# Nanobody variants against a MADF domain-containing protein

The target was a MADF domain-containing protein from Obtectomera.

Target sequence, possibly a single domain: MDKEDSIRLIQLYGSFKMLWDSKDPDHLNKSKREDCWRKISKEMKLPIPELKKKLDSLTGSYRREKSKQRKSNITGSGKDSFI

Starting nanobody (VHH), numbered sequentially like the target: QVQLQESGGGLVMTGGSLRLSCAVSGRNSDDYSVAWFRQAPGKEREFVSGMMWSFRFTYSADSVKDRFTISRDKTKNTVYLQMNSLKPEDTAVYYCAADEDLSPPLLVDEDAKDYWGQGTQVTVSS

Computed backbone of the complex, before any changes:
Amino acid sequence: MDKEDSIRLIQLYGSFKMLWDSKDPDHLNKSKREDCWRKISKEMKLPIPELKKKLDSLTGSYRREKSKQRKSNITGSGKDSFI
Amino acid sequence: QVQLQESGGGLVMTGGSLRLSCAVSGRNSDDYSVAWFRQAPGKEREFVSGMMWSFRFTYSADSVKDRFTISRDKTKNTVYLQMNSLKPEDTAVYYCAADEDLSPPLLVDEDAKDYWGQGTQVTVSS
Repeated sequence: MDKEDSIRLIQLYGSFKMLWDSKDPDHLNKSKREDCWRKISKEMKLPIPELKKKLDSLTGSYRREKSKQRKSNITGSGKDSFI
Repeated sequence: QVQLQESGGGLVMTGGSLRLSCAVSGRNSDDYSVAWFRQAPGKEREFVSGMMWSFRFTYSADSVKDRFTISRDKTKNTVYLQMNSLKPEDTAVYYCAADEDLSPPLLVDEDAKDYWGQGTQVTVSS
């Protein structure tokens, strides 16, 4: 998957709020989630497992960067770390 | 280090328009997102509208999506929030915020934001 395909995947995924917004009423609706993934798969011409794997890789950047910045209990920044 | 400076707030009548600006300085990178949040008196801060520059992606909360538009001026490194058809319930302090992560769930997440402006007051009167 090249750079333009990654941009298109993020844009397409982002257009389906219910897939990523836990406050969306349909967020836990398995049938509607599967419908959204089928639409993404048809548009991208790629299998759903491959698309999910790529999205996990793209979103994993945030977790790596936040871990580096927090440095676990360095100064007591005022944020709770329950997440 | 990124610095954010909001401007454009003020007093406006119901039905009016305002354009907020968020000037971004300190880093010359396309790998960050900018989002607007607002906090009305006695309420929790909430997401309004945001964008991820590298993905040409924008997203707005349902309560404002038909009235507010987010845009960017690359030459001024400035993000705008155009607010039309303003209502009294839009009265709040508006903040711009940024982080270096580029995904839709993090765009709307205030806890993911590493940089915040000081806020600008918007007051919509009847």

All structures and outcomes were computed, and none was measured experimentally.

## V108F

Val108, in the binder's CDR3, rested against the target's Trp20. With phenylalanine there, the variant came out behind the starting design, which stayed the baseline. No reliable pose emerged, perhaps because the ring was too bulky for the space beside Trp20.

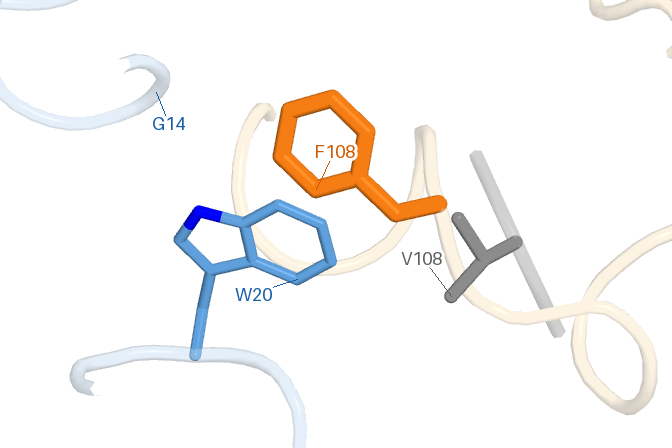
V108F near target Gly14 and Trp20, with the old side chain gray, the new one orange and target residues blue. Dashes in these pictures mark polar contacts in a single prediction; some don't hold up in repeat predictions, and the text doesn't count them.

## S103K + P104D

In CDR3, Ser103 lay against target Thr59, and Pro104 against Tyr13, Gly14 and Trp20. The double mutant was predicted to bind far worse and was dropped. Its placement was uncertain. A longer side chain at 103 or a charge against the aromatics at 104 could each have been responsible.

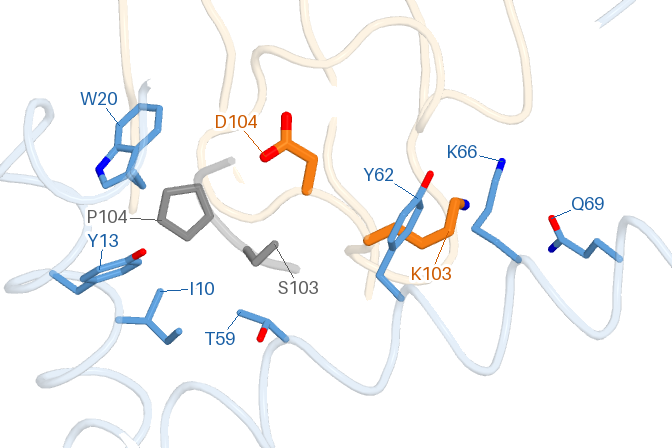
S103K + P104D laid onto the baseline pose, near target Tyr13, Trp20 and Thr59.

## W53I

The binder's Trp53, in CDR2, had no consistent contact with the target. Isoleucine came out ahead in the prediction, and this variant became the baseline. Ile53 made no lasting contact either, but the pose shifted and binder Pro104 lost target Gly14. The contacts did not explain the gain.

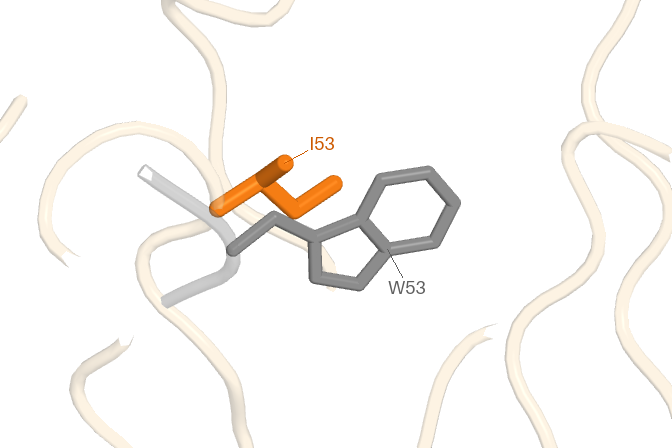
W53I, with no target residue close enough to be drawn.

## E100G + S103R

Glu100 of CDR3 held no regular contact, while Ser103 touched target Thr59. The pair fell far behind in the prediction, leaving the baseline unchanged. No dependable pose was found. This second setback involving a long, basic residue at 103 suggested limited room there, although glycine at 100 might also have loosened the loop.

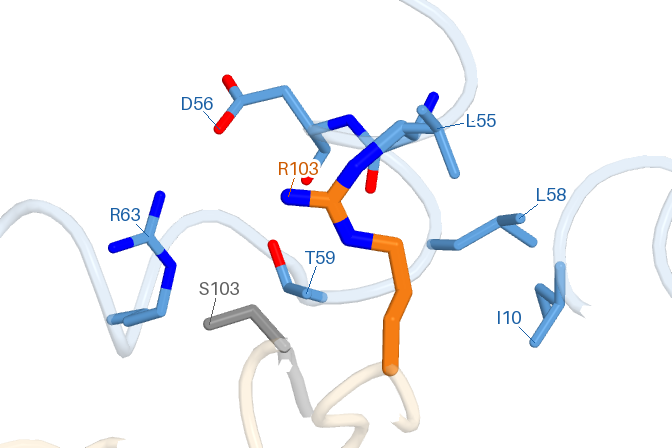
S103R among target residues including Ile10, Leu58, Thr59 and Arg63.

## F57L + L106M

Phe57 of CDR2 covered target Gln11 and Gly14, and Leu106 of CDR3 leaned on Arg64. Predicted binding was much worse, so neither mutation was kept. The complex could not be modelled with confidence. A glycine leaves a flat patch on a helix that a ring may cover better than leucine, but the effect of Met106 could not be separated out.

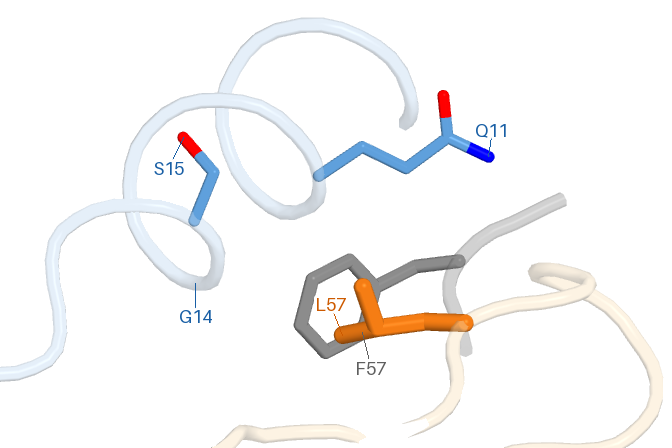
F57L beside target Gln11, Gly14 and Ser15.

## F55G + E100Q

Phe55 of CDR2 sat on target Ile7 and Ile10 and made a backbone hydrogen bond to Gln11; binder Glu100 had no stable partner. The prediction put this variant far behind, and it was discarded. It had no well-defined pose. Stripping the ring from two hydrophobic residues was the likelier cause, though it was not tested alone.

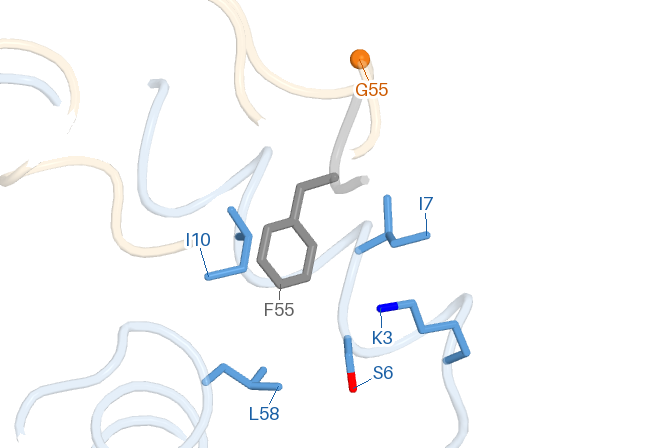
F55G laid onto the baseline pose, near target Ser6, Ile7, Ile10 and Leu58.

## D101G + P105G

Within CDR3, Asp101 only grazed target Arg64, and Pro105 lay on Trp20. The two glycines were predicted to bind better and entered the baseline together. Gly101 just brushed target Tyr62, as Gly105 did Trp20. Elsewhere, binder Met52 reached target Ile10 and Pro104 regained Gly14. A more flexible loop may have let neighboring residues settle, but neither glycine could be credited individually.

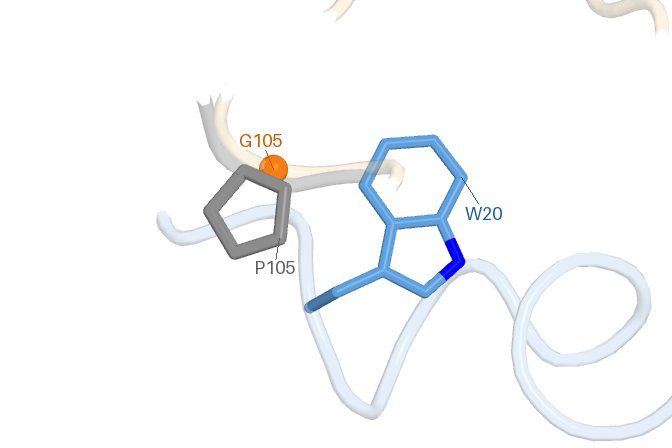
P105G next to target Trp20.

## G105Y

The binder's Gly105 had only slight contact with target Trp20. Tyrosine came out behind in the prediction, so glycine stayed. The new ring met target Phe82 instead. That contact apparently did not repay the added bulk or the loss of glycine's backbone freedom.

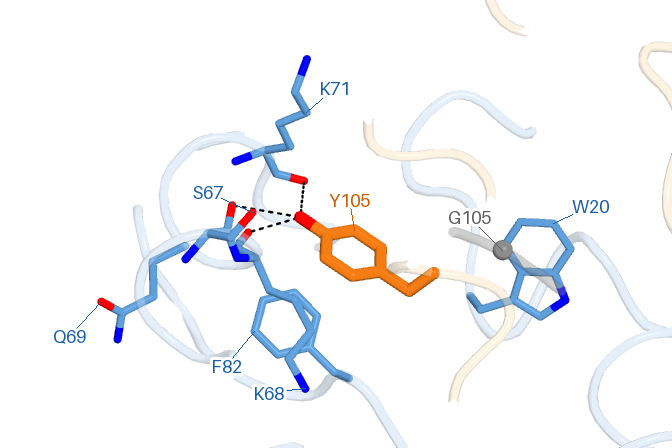
G105Y with target residues including Trp20, Lys71 and Phe82.

## F55I

Binder Phe55 still covered target Ile7 and Ile10, with its backbone bonded to Gln11. The isoleucine variant was predicted to bind far worse and was set aside. Ile55 kept all these contacts, although binder Met52 lost Ile10. The contact changes hardly explained so large a drop; the patch may need a broad ring, with hydrophobicity alone not enough.

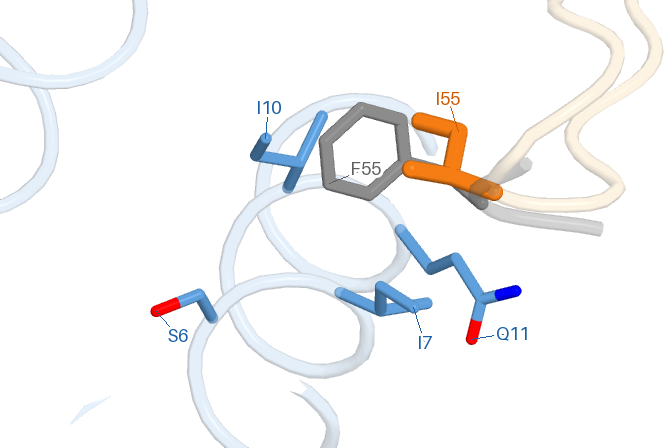
F55I near target Ser6, Ile7, Ile10 and Gln11.

## P104T

Pro104 in CDR3 nestled against target Tyr13, Gly14 and Trp20. Threonine left the design far behind in the prediction, and proline was retained. The variant yielded no trustworthy pose. Proline probably both fixed the loop's shape and offered a nonpolar ring to the aromatics, which neither threonine nor the earlier aspartate could do.

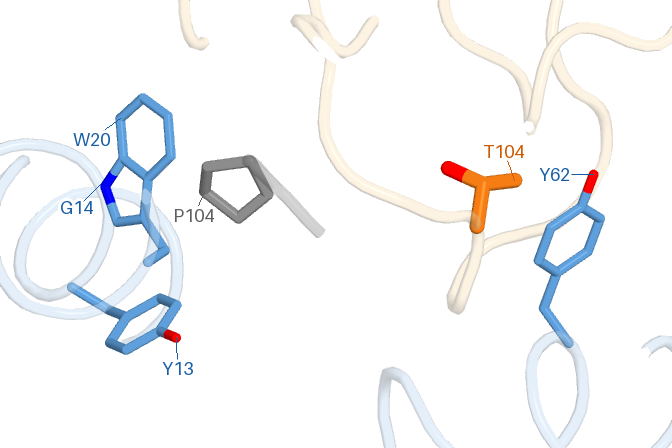
P104T laid onto the baseline pose, near target Tyr13, Gly14, Trp20 and Tyr62.

## D99L

Asp99 of CDR3 made no persistent contact with the target. Predicted binding was worse with leucine, and the baseline stood. Leu99 found no partner, and the pose moved: binder Phe55 gained target Leu58, but Met52 lost Ile10, Ser103 lost Thr59 and Pro104 lost Gly14. Asp99 may have supported the loop's conformation from outside the interface.

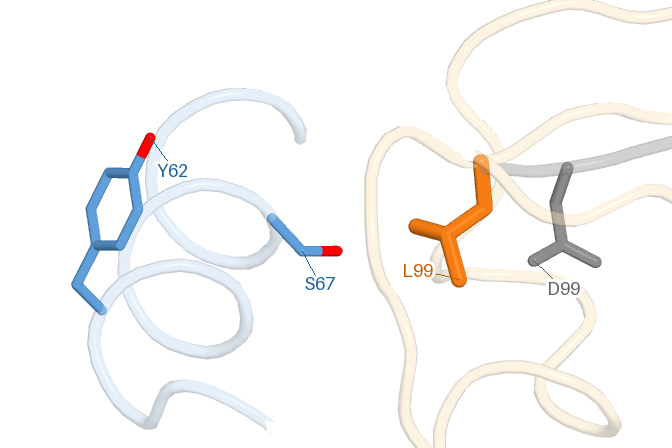
D99L with target Tyr62 and Ser67.

## L106D

In this baseline, binder Leu106 scarcely reached target Tyr62. Aspartate came out ahead in the prediction and was carried forward. Asp106 lay against target Arg64 and formed a salt bridge with it. The gain probably came from exchanging an underused hydrophobic group for a complementary charge.

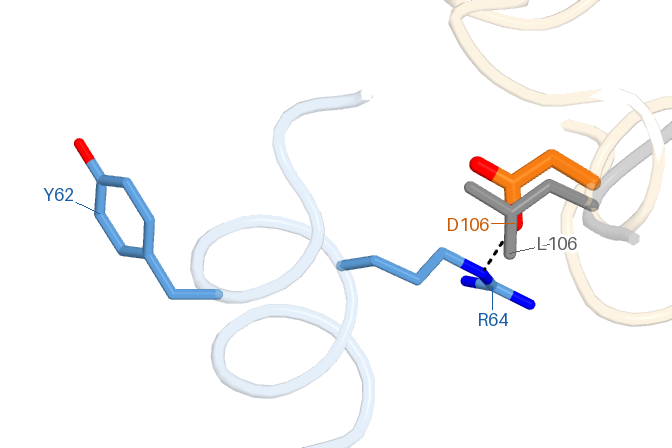
L106D near target Tyr62 and Arg64.

## D106G

The binder's new Asp106 was paired with target Arg64. The glycine variant was predicted to bind worse, so aspartate remained. Gly106 had no sustained contact. This suggested that the carboxylate itself had helped, beyond the simple removal of leucine.

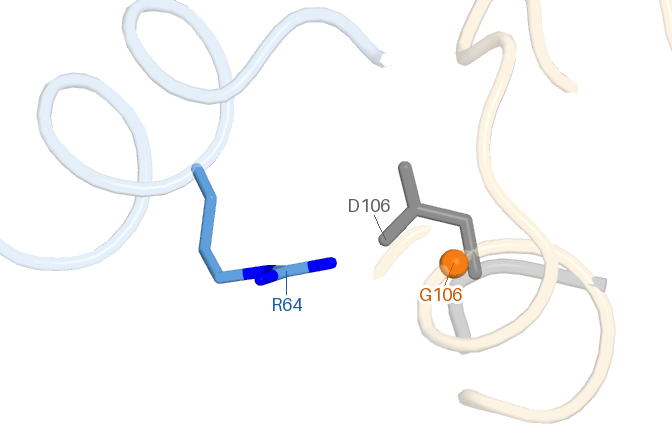
D106G beside target Arg64.

## F57Q + Y59V

Binder Phe57 lay over target Gln11 and Gly14, and Tyr59 over Lys17 and Trp20. Replacing both put the variant far behind in the prediction, and it was not pursued. Its binding mode was unresolved. Two rings had been removed from the helical surface, and the loss of either might have mattered.

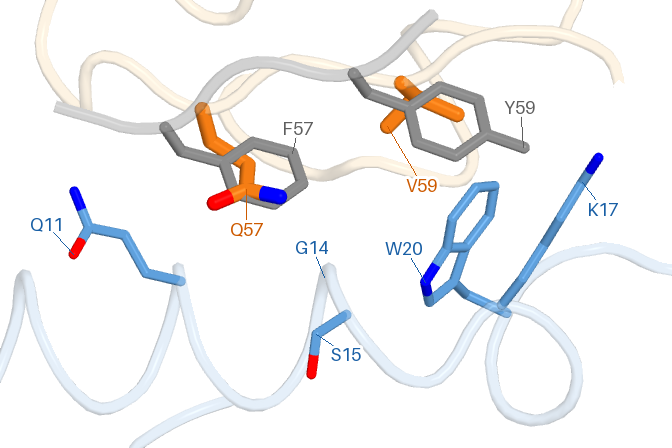
F57Q + Y59V with target Gln11, Gly14, Ser15, Lys17 and Trp20.

## R56G

Arg56 of CDR2 formed a salt bridge with target Glu4, rested on Ile7 and made a backbone hydrogen bond to Gln11. Glycine was predicted to bind worse and was not adopted. Only a faint contact with Gln11 survived. Arginine had evidently contributed through its charged tip, its long stem or both.

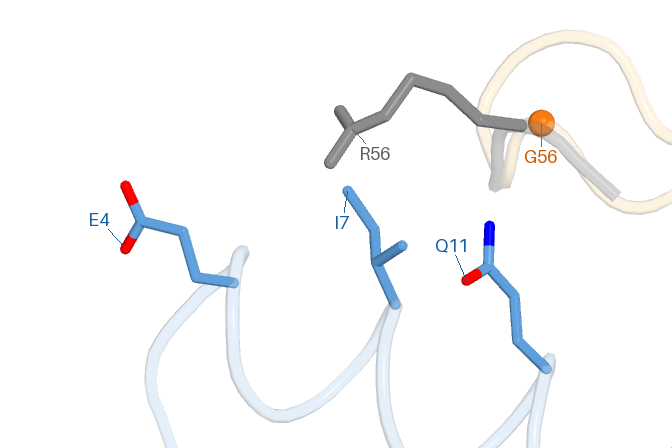
R56G near target Glu4, Ile7 and Gln11.

## R56K + D106E

Binder Arg56 engaged target Glu4, Ile7 and Gln11, while Asp106 bridged to Arg64. Both mutations preserved charge. The pair came out behind in the prediction, and the baseline held. Lys56 kept only the backbone bond to Gln11, Glu106 had no regular contact, and binder Pro104 lost target Gly14. Both salt bridges had gone, suggesting that reach and geometry mattered as well as charge, though the cost could not be divided between the sites.

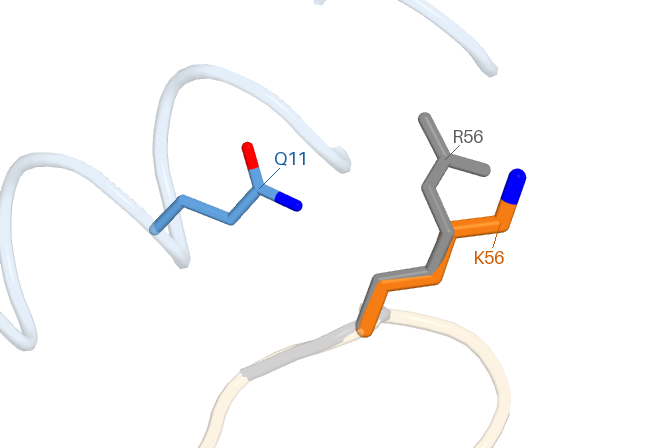
R56K near target Gln11, with the old binder laid onto the new pose.

## R56L

Leucine was next placed at binder position 56, where arginine touched target Glu4, Ile7 and Gln11. Predicted binding was worse, and Arg56 stayed. Leu56 retained just the backbone bond to Gln11. Binder Glu100 gained a contact with target Arg63, and Asp114 a salt bridge to it, but these apparently did not compensate. All three replacements at 56 had lost both Glu4 and Ile7.

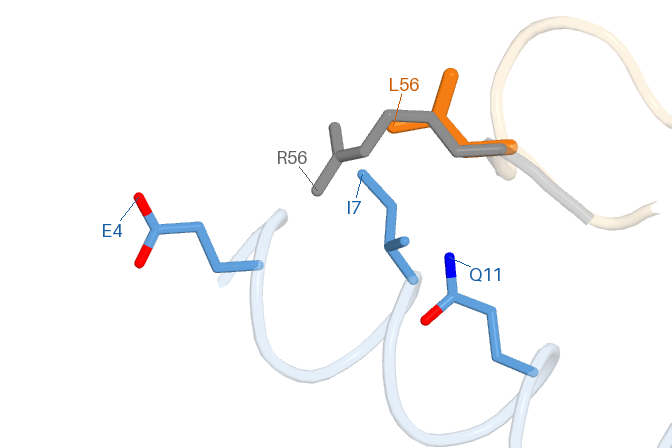
R56L with target Glu4, Ile7 and Gln11.

## F57Y + L102K

Phe57 of CDR2 rested on target Gln11 and Gly14, and Leu102 of CDR3 on Thr59. This variant was predicted to bind better and became the baseline. Tyr57 stayed over Gly14 and added a hydrogen bond to its backbone, while Lys102 only skimmed target Ile10, Leu58 and Thr59. Keeping the ring while adding a polar bond was a plausible reason, but neither mutation was tested alone.

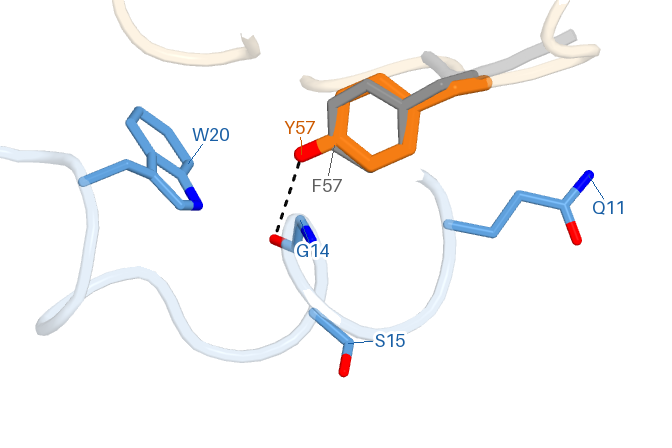
F57Y near target Gln11, Gly14, Ser15 and Trp20.

## The final design

The best design overall carried W53I + F57Y + D101G + L102K + P105G + L106D. It was predicted to bind far better than the starting nanobody, with a confidently modelled interface.

Final sequence: QVQLQESGGGLVMTGGSLRLSCAVSGRNSDDYSVAWFRQAPGKEREFVSGMMISFRYTYSADSVKDRFTISRDKTKNTVYLQMNSLKPEDTAVYYCAADEGKSPGDLVDEDAKDYWGQGTQVTVSS

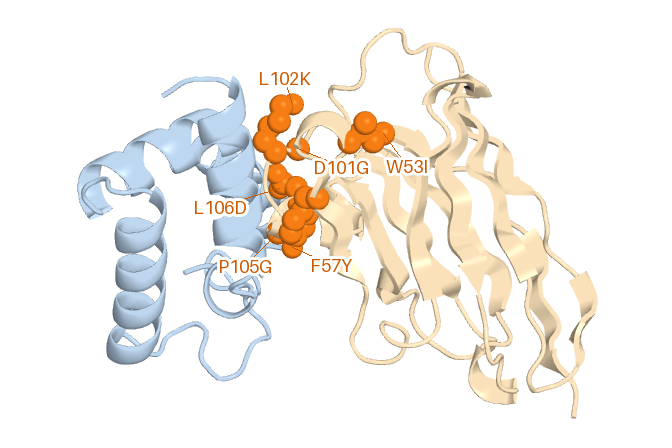
The whole final complex, with the target pale blue, the binder pale orange and the side chains that differ from the start as orange spheres.

## What the predictions favored

The predictions favored CDR2 aromatics along the target's helical surface: Phe55 on Ile7 and Ile10, a ring at 57 over Gly14, and Tyr59 on Trp20. The evidence was firmest for Phe55, since 57 and 59 changed only in double mutants. The binder's backbone at 55 and 56 bonded to target Gln11.

In CDR3 they favored compact side chains: Pro104 against target Tyr13, Gly14 and Trp20, Val108 on Trp20 and, less certainly, Ser103 on Thr59. Glycines at 101 and 105 helped as a pair.

Charges were favored where they could reach a partner. Binder Arg56 paired with target Glu4, framework Asp62 with Lys17, and Asp111 with Lys71, though the last two were never varied. Aspartate was preferred at 106, but its bridge to target Arg64 was not among the final model's main contacts.

The predictions argued against removing CDR2 rings from the interface, replacing Arg56 or Pro104, putting bulky aromatics at 105 or 108 and, tentatively, placing long basic residues at 103. Positions without direct contacts also mattered, with isoleucine preferred to tryptophan at 53 and aspartate to leucine at 99.